Scientist: A tryptophan sits beside a tyrosine in a loop of our target, a rhodanese domain-containing protein.

The target sequence is: MTYRRNLLPKHALQRLKENPQALFVDVRSEAEYKFVGYPENSVLIPWTDEPYWEPKPEKFSEAVRKKLESYEDIYETEIILICRSGYRSNEALKCLESEGFKHVSHVASGFEGDLDEDDQRGNLNGWRHDGMPWSQS

The starting 91-residue minibinder is: MSKNKLYILEVTFEDSKGEENSVPVPFVASSAEAAKKKLKRALKSSNRRIIMALIMKKGVPPNRNGELKITGIEKLEEVESDLPDDYDPFD

Predicted complex (target, then binder):
Amino acid sequence: MTYRRNLLPKHALQRLKENPQALFVDVRSEAEYKFVGYPENSVLIPWTDEPYWEPKPEKFSEAVRKKLESYEDIYETEIILICRSGYRSNEALKCLESEGFKHVSHVASGFEGDLDEDDQRGNLNGWRHDGMPWSQS
Amino acid sequence: MSKNKLYILEVTFEDSKGEENSVPVPFVASSAEAAKKKLKRALKSSNRRIIMALIMKKGVPPNRNGELKITGIEKLEEVESDLPDDYDPFD
Repeated sequence: MTYRRNLLPKHALQRLKENPQALFVDVRSEAEYKFVGYPENSVLIPWTDEPYWEPKPEKFSEAVRKKLESYEDIYETEIILICRSGYRSNEALKCLESEGFKHVSHVASGFEGDLDEDDQRGNLNGWRHDGMPWSQS
Repeated sequence: MSKNKLYILEVTFEDSKGEENSVPVPFVASSAEAAKKKLKRALKSSNRRIIMALIMKKGVPPNRNGELKITGIEKLEEVESDLPDDYDPFD
């Protein structure tokens, strides 16, 4: 499968199955990961979190590098990001690209998906909507 | 045009022991009043789930029937920010 920056949930799952070396990163807050639910086989590296919800790109990229510290060529490693609905994961993607990571994608619709006309998520798209594997604490 | 700020609102609720407890919740807005309106909207939208997740992470559950009873909303902090008005930290 050719590299794509933006993935549908099913295509991201397919990439993860085809490439077990790929790193699947959830960039949501810890509260979301634990209490809303999380995509199975993901690692949590928040792009923003409590108390100020401000992105700290250098801290984020350092945490990614730590997850990859045993890999031979971290910049060639496939990384797939996911957040709630795509905004945070897109920003995190730009951060990693600027540091030389060559194969960064994200699940554009996110874990919960886009808002519908009633301000609810999960009715239009998203990892959970599409029946992808997830768990809850 | 007024510069947006990141407002941290202290949301006070009645916990499962009948006592007041609180969680900080962020909103980008042009004023404290605009931030409070965004909070009231969030409590009626999908972002209620995020607020409940923040409460659960503190280990202090809402009242025993599971209903979130808000008893107060006050500005806790405001932080200078270049973030746009439509920034949602939970997107």

Colleague: Every structure and binding effect we discuss is computed, not measured.

Scientist: Binder P26, in strand 2, rests on that tryptophan, W53, while loop residue S45 grazes target D119. Will the target be bound less tightly after P26L and S45H?

Colleague: Yes, far less tightly in the prediction, so the parent, our best design so far, stays. No reliable pose emerges. Proline may fit W53 particularly well, but either replacement could be responsible.

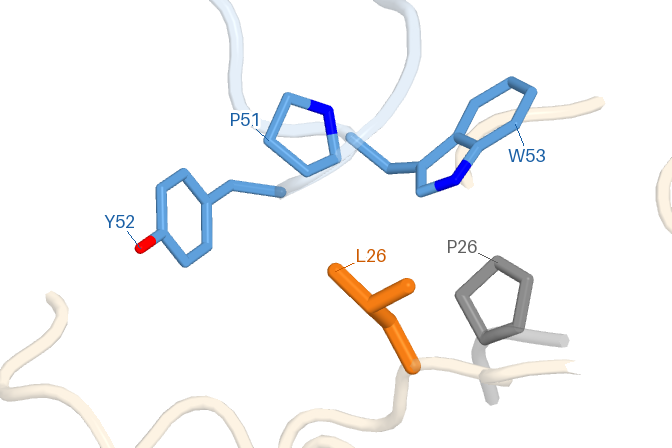
P26L near target P51, Y52 and W53, with the old side chain gray, the new orange and target residues blue. Only one of the repeated predictions is pictured each time, with dashes for its possible hydrogen bonds; the text counts only contacts that most of the models share.

Scientist: Binder R49, in helix 2, touches target V36 and pairs with E112, near R84 and R128. Binder loop residue D82 has no steady contact. What do R49I and D82S do to engagement?

Colleague: They probably strengthen it, and this mutant becomes the parent. I49 keeps the V36 contact, and binder L54 gains target A31. Removing repulsion from the two arginines may outweigh the lost salt bridge.

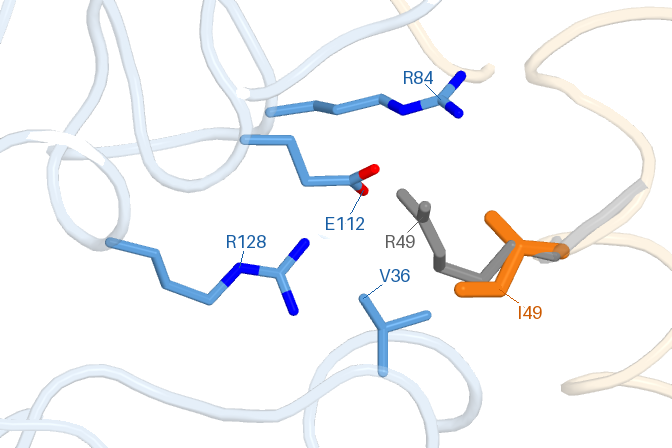
R49I with target V36, R84, E112 and R128.

Scientist: Binder P26 meets target W53, and M56, in helix 2, meets target F35. Should we expect improvement from P26W with M56T?

Colleague: No, expect a steep decline. W26 lies against target Y52 and W53, and T56 still reaches F35, so the contacts don't explain it.

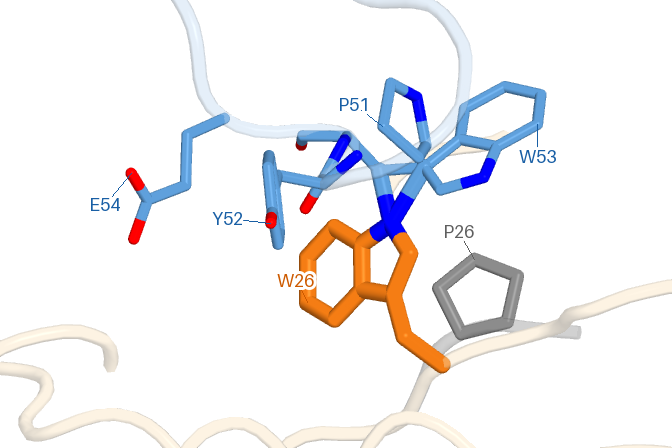
P26W with target P51, Y52, W53 and E54.

Scientist: Binder I50, in helix 2, lies against target E32 and R84, and E77, in strand 3, against target Y52. Does I50H with E77D gain or lose affinity?

Colleague: It loses predicted affinity. H50 adds hydrogen bonds to target E32, R84 and E112, but D77 hardly reaches Y52, and binder I49 leaves target V36. The new bonds apparently cannot repay the lost packing.

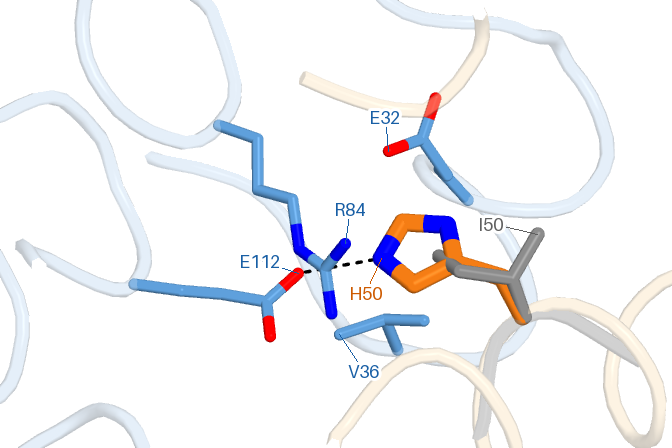
I50H with target E32, V36, R84 and E112.

Scientist: Neither binder K58, in helix 2, nor loop residue L83 contacts the target steadily. I'm considering ordering K58Q with L83K. Does it bind better or worse?

Colleague: Better, the prediction says, and both carry forward. K83 forms a salt bridge with target E91, the likelier cause, since Q58 still lacks a steady partner.

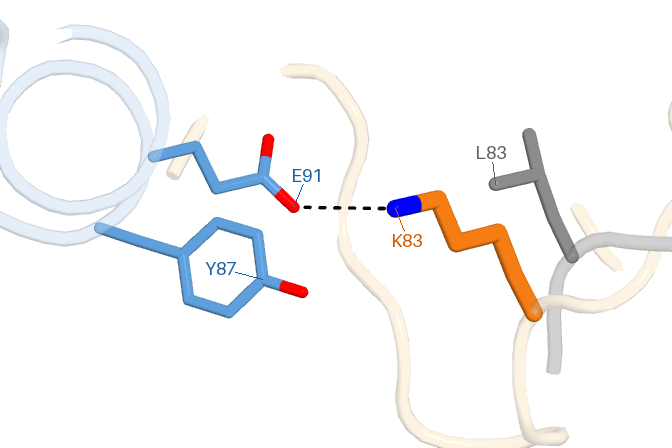
L83K with target Y87 and E91.

Scientist: Binder I49 touches target V36, and I50 touches target E32 and R84. Will binding be looser after I49G and I50S?

Colleague: Yes, looser binding is expected. G49 scarcely meets V36, and S50 trades its packing for a hydrogen bond to R84. Contacts appear at target D119 and Q120, but losing two hydrophobic side chains probably costs more.

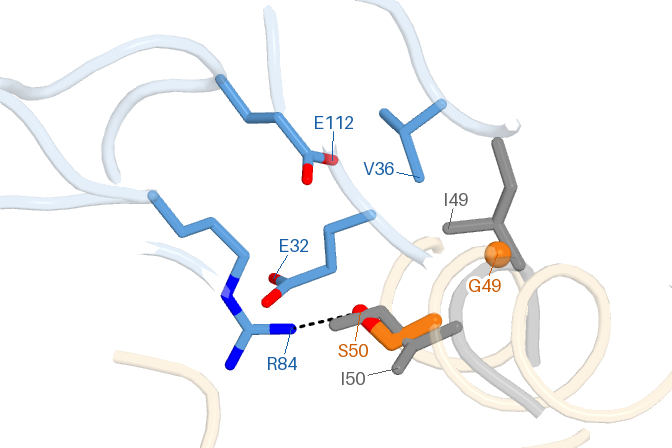
I49G and I50S with target E32, V36, R84 and E112.

Scientist: Binder N47, in helix 2, hydrogen-bonds to target R84, while loop residue G66 has no steady partner. Predict the consequence of N47L with G66P.

Colleague: Probably weaker engagement. L47 only brushes R84, binder F90 loses its backbone hydrogen bond to that arginine, and binder L6 leaves target Y52. Those losses may matter, or proline may strain the loop.

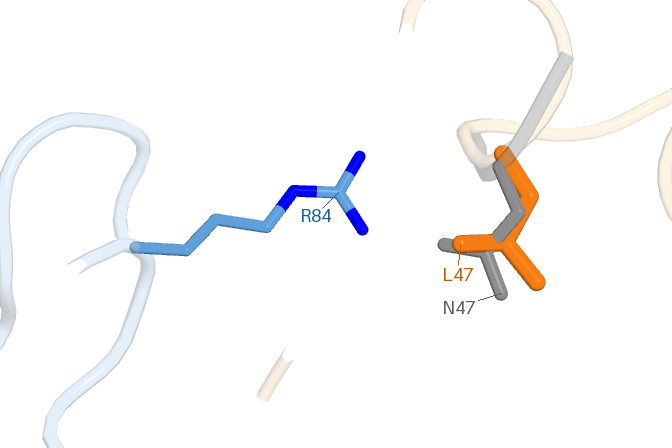
N47L with target R84.

Scientist: Binder A53, in helix 2, sits against target A31, and P26 against target W53. Should P26V with A53M improve the binder?

Colleague: No, expect a large decline. The complex has no dependable pose. Methionine may crowd the space where two helices meet, though the proline is gone too.

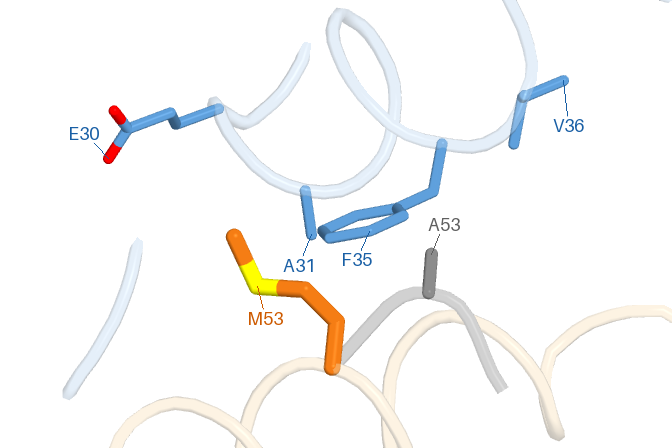
A53M with target E30, A31, F35 and V36.

Scientist: Binder K57, in helix 2, touches target A31 and F35 and forms salt bridges with E30 and E50. Does K57R gain or lose affinity when paired with P26V, opposite target W53?

Colleague: It loses a great deal of computed affinity. R57 and V26 keep their partners, while binder E77 loses packing against target Y52 and other contacts appear. That explains little, but the recurring declines without P26 suggest its rigid ring matters.

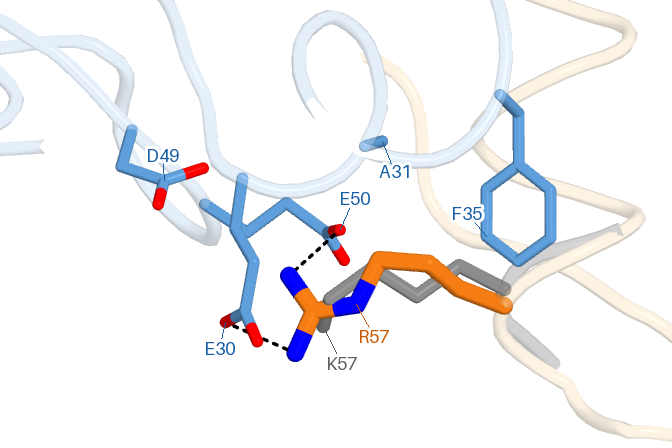
K57R with target E30, A31, F35, D49 and E50.

Scientist: Binder N47 still bonds to target R84, and loop residue P61 has no lasting contact. Would N47F with P61D bind better or worse than the parent?

Colleague: Better, as modelled, making it the new parent. F47 merely grazes R84, and D61 finds no steady partner. Binder S45, S46 and D91 gain packing on target D119, Q120 and Y87, respectively, though binder L54 and F90 lose contacts. The benefit may be indirect, and N47's hydrogen bond looks dispensable.

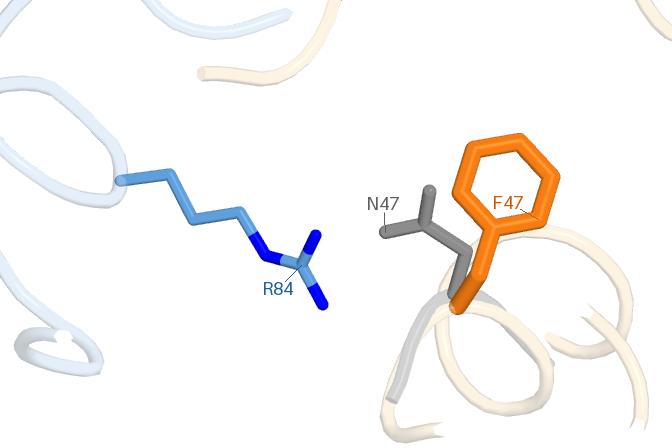
N47F with target R84.

Scientist: In the binder's tail, F90 touches target W53 and makes a backbone hydrogen bond to R88. Binder D91 hydrogen-bonds to target S85, Y87 and R88 and pairs with R121. Will F90L and D91N loosen binding?

Colleague: Yes, greatly, according to the prediction. No trustworthy pose remains. Removing both the aromatic ring and the side-chain charge plausibly unmoors the tail.

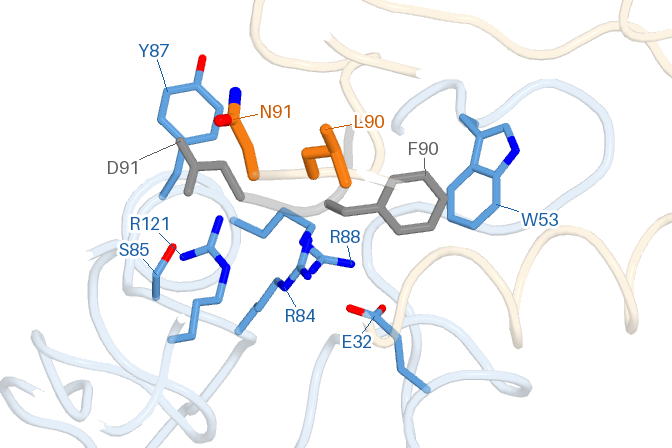
F90L and D91N with target W53, S85, Y87, R88 and R121.

Scientist: Binder V79, in strand 3, leans on target Y52, as F90 does on target W53. What follows from V79M with F90E?

Colleague: Probably much weaker engagement, with no settled pose. Glutamate seems a poor substitute for a ring against tryptophan, although V79M may contribute.

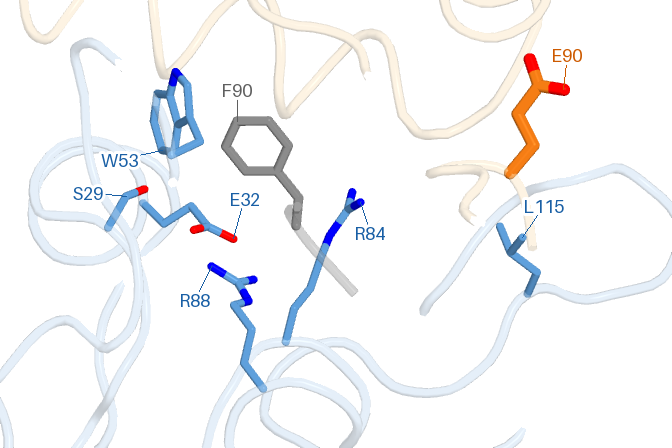
F90E laid onto the parent's pose, with target E32, W53, R84 and R88.

Scientist: Binder R41, in helix 1, skims target D119, and A53 meets target A31. Should we expect improvement from R41Y with A53F?

Colleague: No, expect a sharp decline. The binder cannot be placed reliably, again suggesting little room at position 53.

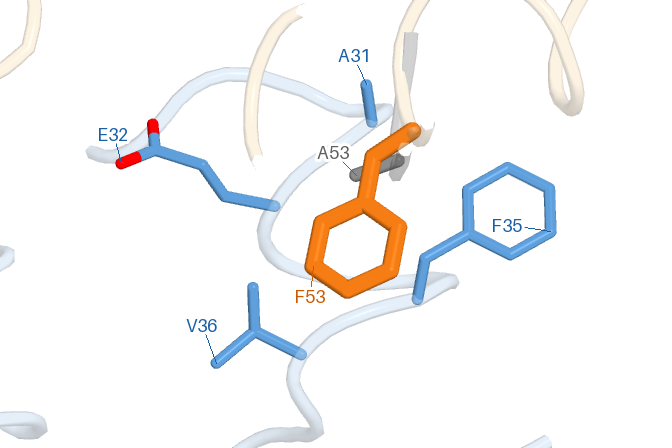
A53F with target A31, E32, F35 and V36.

Scientist: Binder A53 touches target A31, while E77 touches and hydrogen-bonds to target Y52. Does A53E with E77D gain or lose affinity?

Colleague: Predicted affinity falls steeply, and the pose is uncertain. Glutamate may bring unwelcome bulk and charge near target E32, while the shorter aspartate may miss Y52.

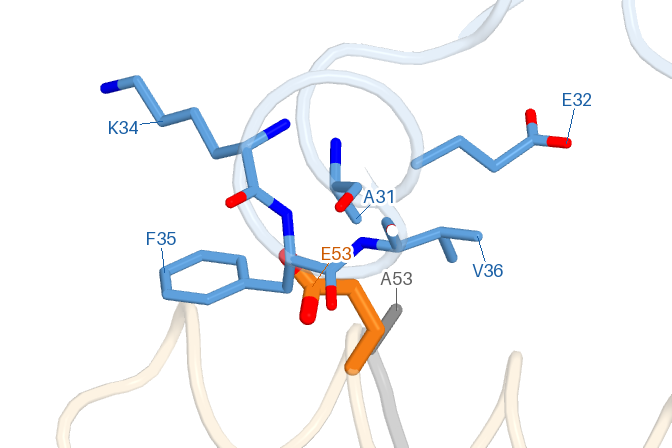
A53E laid onto the parent's pose, with target A31, E32, K34, F35 and V36.

Scientist: Binder L6, in strand 1, contacts target Y52, and I49 contacts target V36. If I order L6R with I49L, is binding better or worse?

Colleague: Far worse, by prediction. R6 bonds to Y52's backbone, touches target W53 and pairs with E54. However, L49 hardly reaches V36, and binder S46 loses hydrogen bonds to target R84 and R121. Those losses seem to outweigh the new salt bridge.

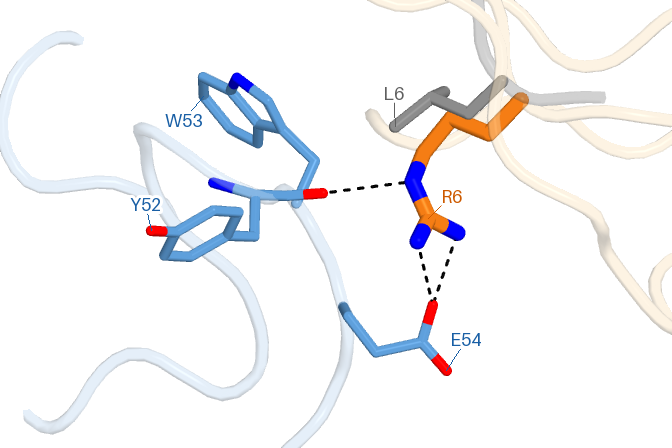
L6R with target Y52, W53 and E54.

Scientist: Binder S45 now rests on target D119, and E77 bonds to target Y52. Will the target be held less tightly after S45K and E77V?

Colleague: Yes, less tightly, as computed. K45 adds a salt bridge to D119, but binder V77 and L6 both lose Y52, and binder S46 loses its backbone bond to D119. Uncovering the tyrosine may be the main cost.

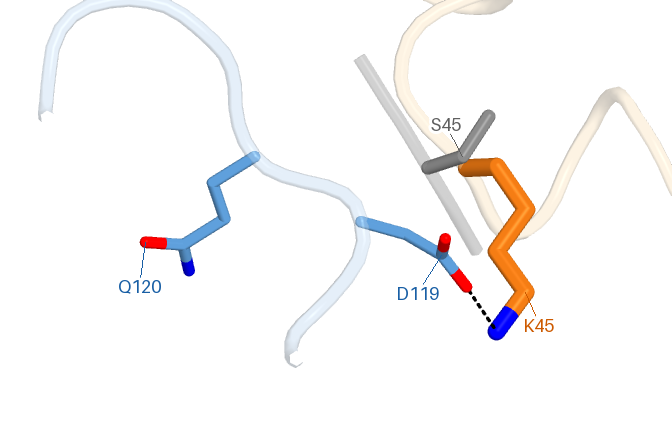
S45K with target D119 and Q120.

Scientist: Which design comes out best overall?

Colleague: The one carrying R49I, D82S, K58Q, L83K, N47F and P61D. It is predicted to be far better than the start, with a confidently modelled interface.

Its sequence is: MSKNKLYILEVTFEDSKGEENSVPVPFVASSAEAAKKKLKRALKSSFRIIIMALIMKQGVDPNRNGELKITGIEKLEEVESSKPDDYDPFD

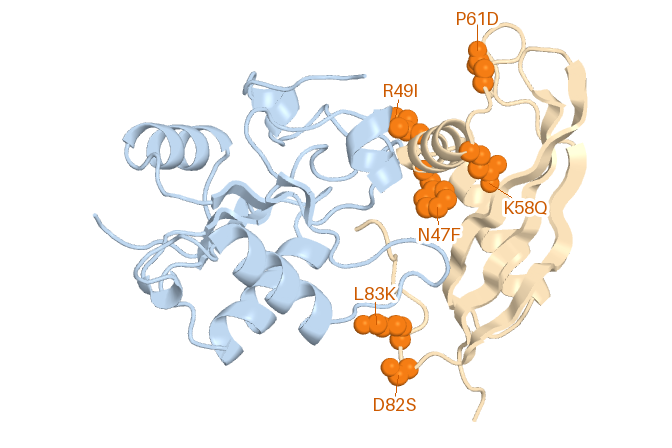
The final complex, with the target pale blue, the binder pale orange and side chains that differ from the start as orange spheres.

Scientist: So what does this target want from a binder?

Colleague: Replacements come in pairs here, so individual preferences are inferences. The predictions favor covering target W53 with binder P26, L54 and aromatic F90, and target Y52 with binder L6, V79 and a full-length glutamate at 77.

Along binder helix 2, they favor isoleucines at 49 and 50, a small alanine at 53, M56 against target F35, and K57 pairing with target E30 and E50. Binder S46 and acidic D91 supply polar bonds around target R84 and R121, and lysine at 83 can reach target E91.

They disfavor replacing the binder's P26 or F90, enlarging A53, placing a positive charge at 49, or giving up snug packing for an extra hydrogen bond or salt bridge.